The starting design was a 64-residue minibinder that laid its third strand along an exposed strand of a bacterial target, Immunity protein 26, while its helix rested against a nearby loop.

Target sequence: MARKKQKWQVGDYFGIPIEDDFLAVGQILGKYDWIGVACLITKMKISSKNLPLYEDIKIDKNDIISAMFITEESLDKGFWPIIQQGIVNKSILKQYFPNIDLIEQGNIIGINTEGSAIIDDFIKAYFSLAPWDDWHDPEYLDKLLISPDKKPENLIYKNK

Starting binder: MRERAQKRYDKLVEKIRSRPNMTLLKAELREEPHGLKVVIEALVEQEENGKKVKKPYQINIRFA

A model of the two together, with the target as the first chain:
């Protein structure tokens, strides 16, 4: 049975399901063969019931909780619905992906990419819907945060 | 999730083997406690300061 794919492009804002009617907002900053998709992940929530969204999404830097390379499957399959087309701020891309110029030249050394399902778990844990430390490395999700100050105070812990 | 990790493994290995400037050194679909990890290592021939050198290409993709 053929499965239809969601179309997406660099610059698009997308939603990561948190709970039934809410999405965490992310943005596609670049697509890189051999690596995946450079994404911003934010704590900005939108209601899936208010789509299509007529107001332009504007990401505040304070809302950015992670920036990483992610595999394409959840975008391709529509598990992360596209919300709006946007424009990539090149300054932001270079700030959070400082080796991006080398990657674009094909000079790839030591790149880590997260499978998209890990991001689903990260978002649920970030919003206190799952334990933060339910990983082999109990600090695994801490390492996905853009900085330690983005860690919420009300996390659920398996081992507390 | 195994299907997704296997497909990514296969795609990367195929791409590396199709490139004359790359030599595959390691390709592993590693089982981990919380999922699978695609580990790829290769040598990539690159130009640096007007000379051709071989440098490591390394990518790790984690699936849960």
């Amino acid at each position: 049975m053929a499965r239809k794919k969601q179309k997406w492009q660099v610059g698009d804002y997308f939603g990561i399901p948190i709970e039934d009617d809410f999405l965490a907002v992310g943005q596609i900053l670049g697509k890189y063969d051999w690596i995946g998709v450079a994404c911003l992940i934010t704590k900005m929530k939108i209601s899936s019931k208010n789509l299509p969204l007529y107001e332009d999404i504007k990401i505040d830097k304070n809302d950015i909780i992670s920036a990483m390379f992610i595999t394409e499957e959840s975008l391709d399959k529509g598990f992360w619905p596209i919300i709006q087309q946007g424009i990539v701020n090149k300054s932001i891309l270079k700030q959070y992906f400082p080796n991006i110029d080398l990657i674009e030249q094909g000079n790839i050394i030591g790149i880590n990419t997260e499978g998209s399902a890990i991001i689903d778990d990260f978002i649920k844990a970030y919003f206190s819907l799952a334990p933060w430390d339910d990983w082999h490395d109990p600090e695994y999700l801490d390492k996905l945060l853009i900085s330690p100050d983005k860690k919420p105070e009300n996390l659920i812990y398996k081992n507390k | 999730m195994r299907e997704r990790a296997q497909k990514r493994y296969d795609k990367l290995v195929e791409k590396i083997r199709s490139r004359p400037n790359m030599t595959l050194l390691k390709a592993e679909l590693r089982e981990e406690p919380h999922g699978l990890k695609v580990v790829i290592e290769a040598l990539v021939e690159q130009e640096e300061n007007g000379k051709k050198v071989k440098k490591p290409y390394q990518i790790n993709i984690r699936f849960a």

All structures and changes in binding described here were computed, and none was checked by experiment.

Binder residues Gln58, Asn60 and Arg62 made backbone hydrogen bonds along the target from Gly110 to Gly115. The binder's Leu12, Lys15, Ile16, Arg19, Met22 and Tyr57 gathered around the target's Trp34. Salt bridges joined binder Arg8 and Lys15 to the target's Glu72 and Asp33, respectively. Each round mutated the best design so far and was compared with it.

Round 1 changed Ala64 to Arg, and the model judged the result less likely to bind. This alanine, at the binder's C-terminus, had rested on the target's Ile118 and Trp135. The mutant could not be placed with confidence, leaving the cause unclear.

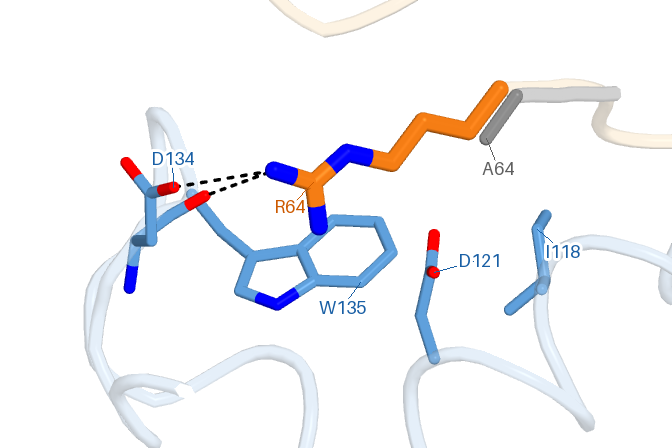
Ala64 to Arg near target Ile118, Asp134 and Trp135, with the old side chain gray, the new one orange and target residues blue. Here and below, any dashes link polar atoms that lie close in one sampled model; the text goes by what most predictions agree on, which may be fewer bonds.

In round 2, Arg8 to Tyr lowered the predicted likelihood of binding. From the helix, arginine had reached the target's Glu72 and the backbone of its Ile35. Tyrosine hydrogen-bonded to Glu72 and leaned on target Trp34, but could form no salt bridge. The binder shifted, gaining some contacts while Lys15 lost its bridge to target Asp33 and both Lys15 and Ile16 left Trp34. The lost charge pairs probably mattered more than the new packing.

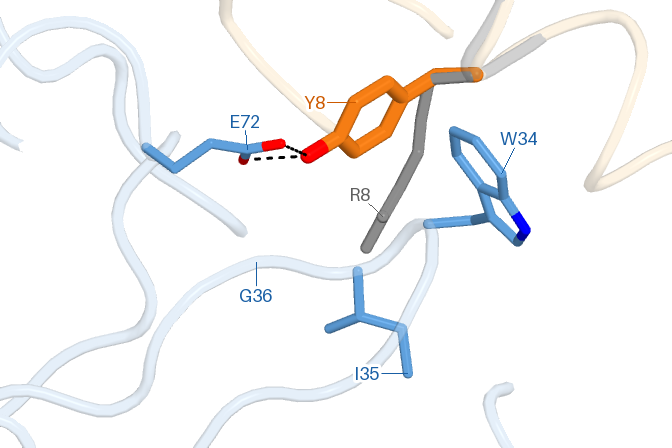
Arg8 to Tyr near target Trp34, Ile35 and Glu72, with the old binder laid onto the new pose.

Ile59 to Arg, in round 3, made binding far less likely by the model. The isoleucine, on the third strand, had lain against the target's Ile35 and Ile111. No reliable pose emerged, but a charge would presumably be costly among those nonpolar side chains.

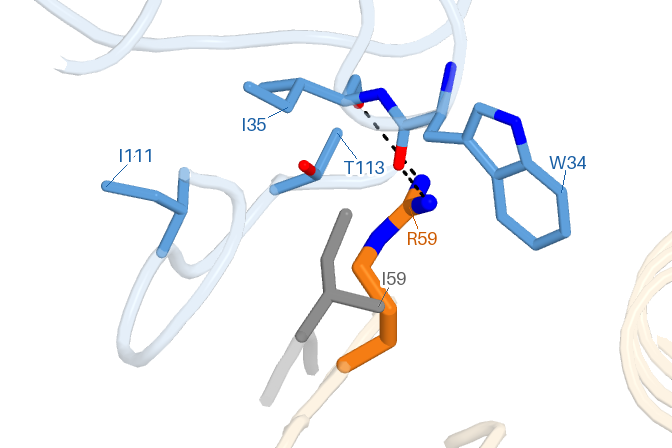
Ile59 to Arg near target Trp34, Ile35 and Ile111.

Round 4 tried Phe63 to Ser, and the predicted chance of binding fell sharply. The ring had covered the target's Gly115 at the end of the paired strands, and without it the binder's placement was uncertain. Glycine leaves room for a large neighbor, which a small, polar serine probably could not fill.

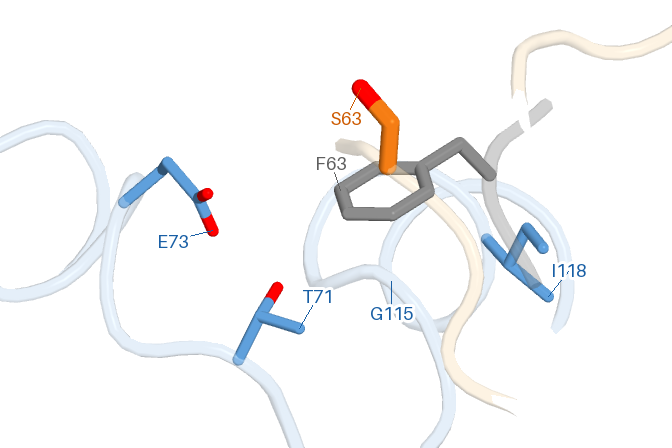
Phe63 to Ser near target Thr71, Gly115 and Ile118.

Round 5 combined Arg4 to Val, Asn60 to Asp and Ile61 to Leu, giving a design the model rated much less likely to bind. Arg4, in the helix, had touched the target's Glu73, close to the like charge of its Lys77. Asn60 had paired with the backbone of target Ile111 and Thr113, and Ile61 had rested on Thr113. With no dependable pose, this round alone could not apportion the loss.

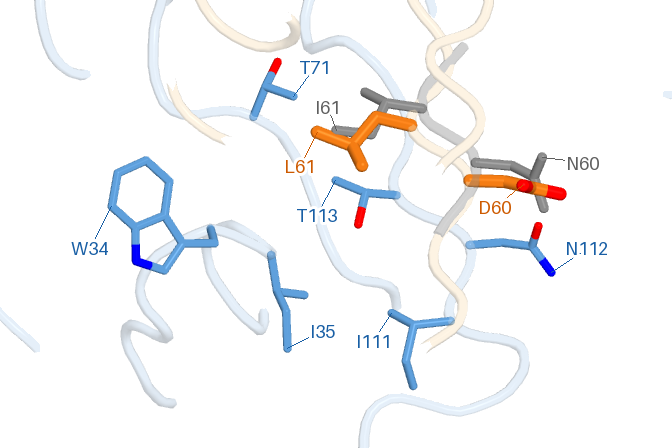
Asn60 to Asp and Ile61 to Leu near target Ile111, Asn112 and Thr113.

With Gln58 to Met in round 6, binding became less likely in the prediction. Glutamine had paired with the target's Gly110 and Ile111 through its backbone, which methionine could in principle also do. The mutant's position was uncertain, and the contacts did not explain the drop.

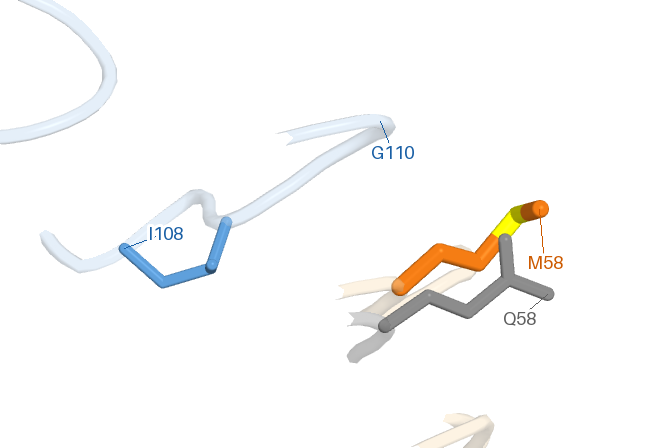
Gln58 to Met near target Ile108 and Gly110.

Round 7 brought Ile61 to Val, Arg62 to Leu and Phe63 to Leu, and the model found binding less likely. Arg62 had formed a salt bridge with the target's Glu114 and a hydrogen bond with its Tyr140, neither possible for leucine. The flanking mutations shrank the side chains facing target Thr113 and Gly115. No trustworthy complex resulted, and any of the three could have contributed.

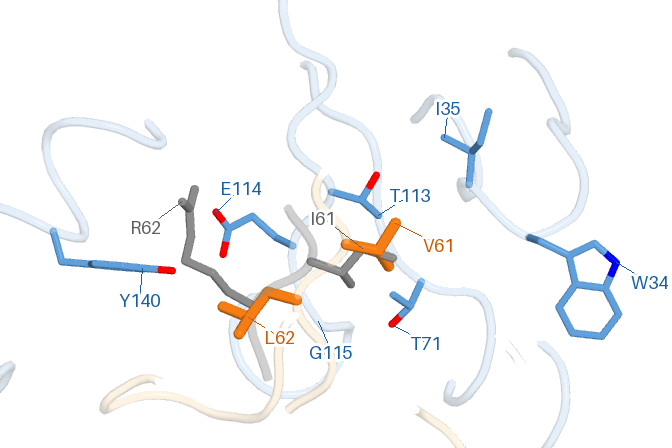
Arg62 to Leu and Ile61 to Val near target Thr113, Glu114 and Tyr140.

Leu12 to Gln, Lys15 to Ile and Arg62 to His together reduced the modelled likelihood of binding in round 8. The helix mutations put a polar group beside the target's Trp34 and removed the charge that met its Asp33. Histidine was also a poorer partner for target Glu114. These were plausible costs, but they were inseparable and the pose was unresolved.

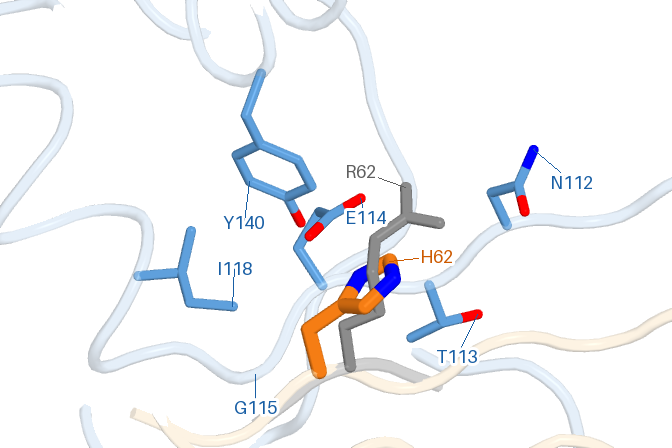
Arg62 to His near target Thr113, Glu114 and Tyr140.

Round 9 tested Ile61 to Leu alone, which left the design far less likely to bind, by the model, and without a credible pose. This mutation could therefore have accounted for round 5. Isoleucine branches close to the backbone and favors strands, so its shape may have suited the site against target Thr113 better than that of its equally nonpolar isomer.

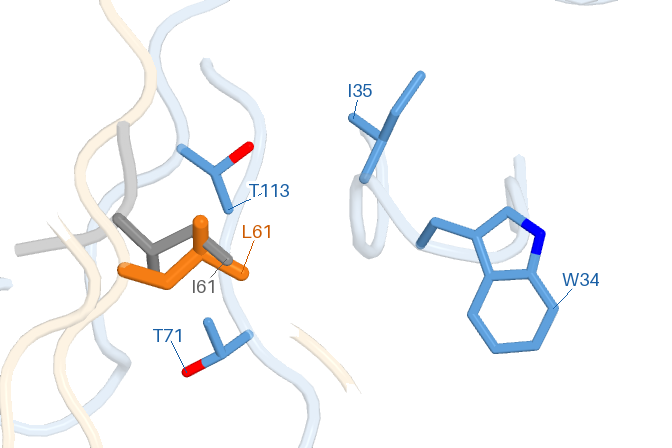
Ile61 to Leu near target Ile35, Thr71 and Thr113.

In round 10, Arg4 to Glu, Arg8 to Ile and Gln46 to Glu made predicted binding less likely. Both arginines had faced the target's acidic Glu72 and Glu73, whereas Gln46, on the second strand, only grazed its Gly106 and Asn107. Losing positive charge there was a reasonable suspect, though the grouped mutations and uncertain pose left it unproven. The starting design remained the best so far.

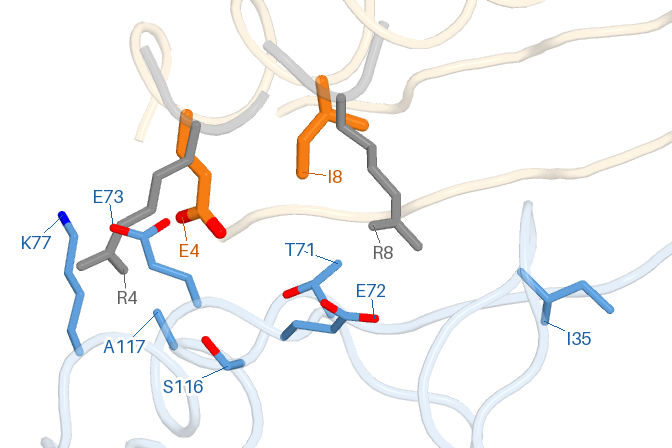
Arg4 to Glu and Arg8 to Ile near target Glu72, Glu73 and Lys77.

Round 11 changed Gln58 to Glu, and the model rated this design more likely to bind. Glutamate kept the backbone bonds to the target's Gly110 and Ile111, added one to its Ile108 and lay against its Ile109. The gain seemed to come from extending the pairing into that loop. No salt bridge appeared, so why glutamate managed this when glutamine and methionine had not was unclear. Glu58 was carried forward.

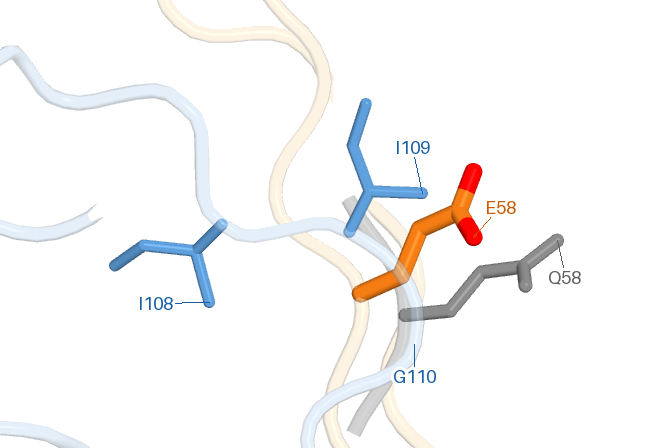
Gln58 to Glu near target Ile108, Ile109 and Gly110.

His34 to Asp, Arg62 to Thr and Ala64 to Arg, combined in round 12, raised the predicted likelihood of binding. In a binder loop, His34 had touched only the target's Trp135. Aspartate also contacted target His136 and Tyr140 and hydrogen-bonded to the backbone of His136 and Asp137, a common role for a short carboxylate. Thr62, a good strand former, kept the backbone pairing and met target Ile118, giving up arginine's links to Asn112, Glu114 and Tyr140. Arg64 still lay on target Ile118 and Trp135 and added a bond to the backbone of Asp134, while binder Arg4 lost touch with target Glu73.

No single mutation could be credited, and since Arg64 alone had fared worse in round 1, its effect may have depended on its neighbors. All three joined Glu58 in the best design so far.

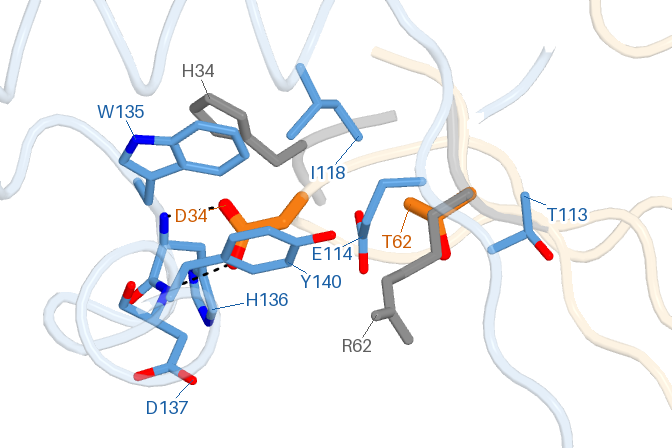
Arg62 to Thr and His34 to Asp near target Ile118, Trp135, His136, Asp137 and Tyr140.

Round 13 made Arg8 to Ser, and the modelled chance of binding dropped steeply. The salt bridge to target Glu72 vanished, and serine found no lasting partner. Binder Tyr57 and Ile59 gained contacts, but Asp34 and Arg64 lost their bonds to the target's Asp137 and Asp134. Together with the tyrosine and isoleucine variants, this suggested that position 8 needed both reach and positive charge.

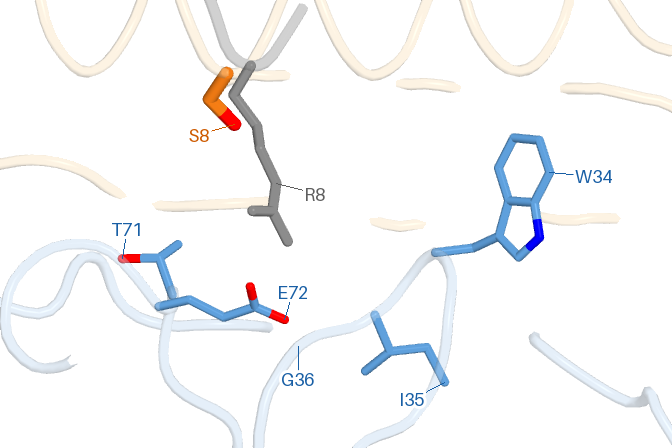
Arg8 to Ser near target Ile35, Thr71 and Glu72.

Round 14 combined Leu12 to Ile, Glu58 to Lys and Ile59 to Thr, leaving the design about as likely to bind, by the model. Positions 12 and 59 both came off the target's Trp34, and Lys58 only brushed the backbone that glutamate had paired with. In exchange, Thr59 touched target Gly110 and bonded to the backbone of Ile111, while binder Met22 and Val44 reached target Ile108. Gains and losses apparently cancelled, and the mutations were not kept.

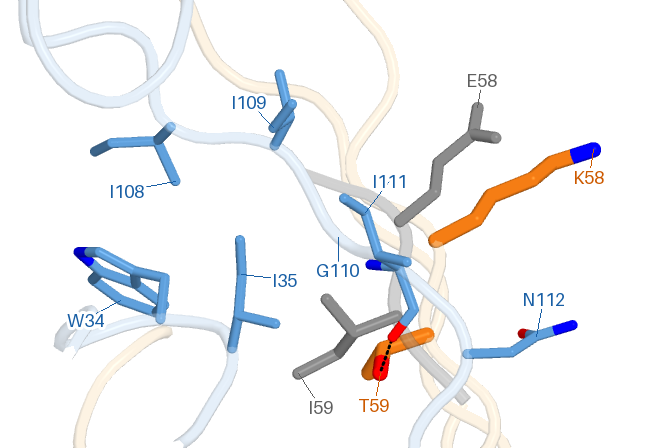
Glu58 to Lys and Ile59 to Thr near target Trp34, Gly110 and Ile111.

Ile59 to Tyr, in round 15, was predicted to make binding less likely. In the best design so far, isoleucine touched just the target's Trp34. Tyrosine also reached target Ile35, Ile111 and Thr113, and hydrogen-bonded to Thr113 and the backbone of Trp34 and Ile35. These richer contacts did not explain the outcome, although burying a hydroxyl may have cost more than its bonds returned.

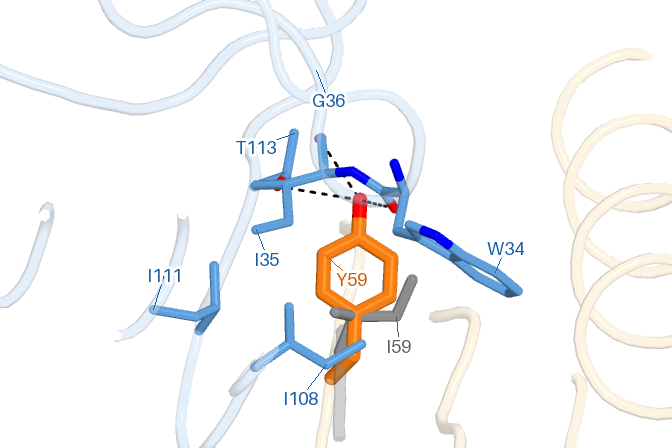
Ile59 to Tyr near target Trp34, Ile35, Ile111 and Thr113.

In round 16, Ile59 to Phe produced a design the model considered more likely to bind. The ring settled among the target's Trp34, Ile35, Ile108 and Ile111, though binder Phe63 lost contact with target Gly115. The pocket seemed to reward nonpolar bulk: it tolerated a small threonine amid other changes, but disfavored long side chains with polar or charged tips. Phe59 was carried forward.

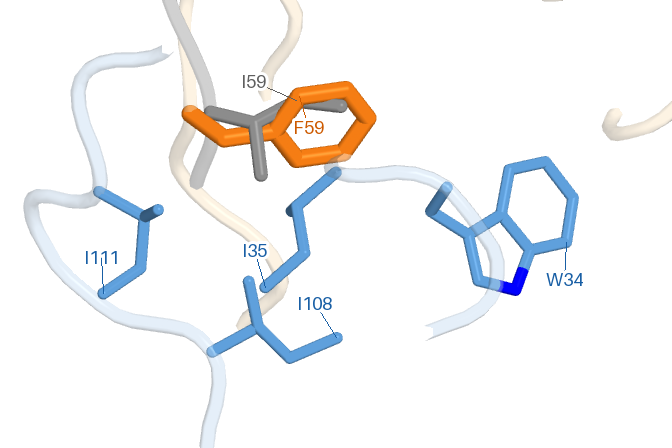
Ile59 to Phe near target Trp34, Ile35, Ile108 and Ile111.

Round 17 changed Tyr57 to Gln, and binding became less likely by the model. Tyrosine, on the third strand, had bridged the target's Trp34 and Ile108. Glutamine left Trp34 and hydrogen-bonded along the target loop from Asn107 to Ile109, while binder Glu58 lost its backbone bonds to Ile108 and Ile111 and Pro56 came off Ile109. The new polar contacts probably did not repay the lost aromatic packing and strand pairing.

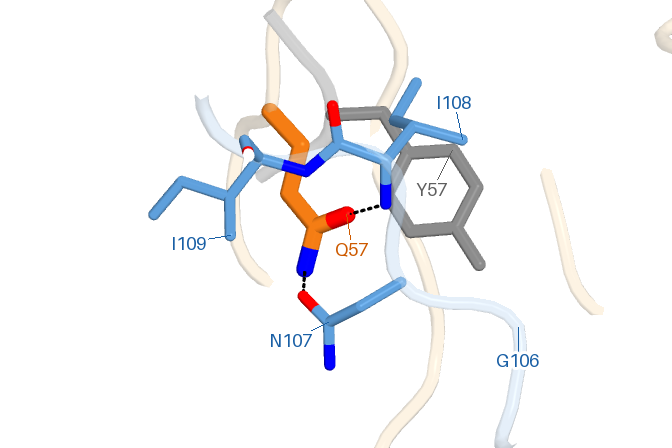
Tyr57 to Gln near target Asn107, Ile108 and Ile109, with the old binder laid onto the new pose.

The best design overall came from round 16 and carried His34 to Asp, Gln58 to Glu, Ile59 to Phe, Arg62 to Thr and Ala64 to Arg. The model placed it confidently and rated it far more likely to bind than the start.

Final binder: MRERAQKRYDKLVEKIRSRPNMTLLKAELREEPDGLKVVIEALVEQEENGKKVKKPYEFNITFR

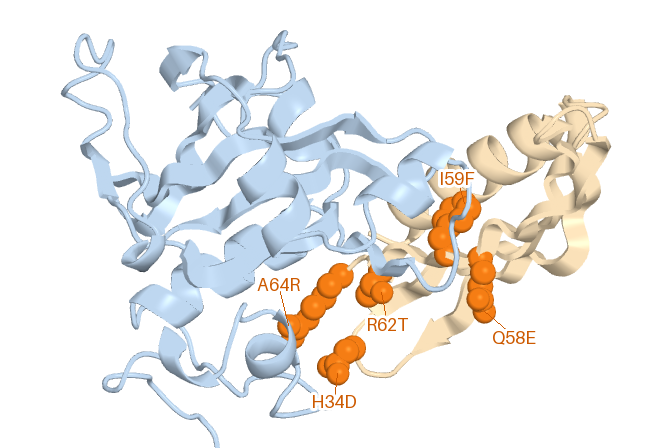
The whole final complex, with the target pale blue, the binder pale orange and the side chains that differ from the start as orange spheres.

The predictions favored a binder strand paired with the target's backbone from Ile108 to Gly115, with glutamate at binder position 58, isoleucine at 61 and a large nonpolar ring at 63. They favored enclosing the target's Trp34 and neighboring isoleucines with Tyr57, Phe59 and the helix, and meeting the target's Glu72 and Glu73 with Arg8, while Lys15 stayed paired with target Asp33. Around the target's Ile118 and Trp135, binder Asp34, Thr62 and Arg64 were favored as a set. The changes to avoid, by the model, were a short or uncharged residue at 8, glutamine at 57, methionine at 58, arginine or tyrosine at 59, leucine at 61 and serine at 63.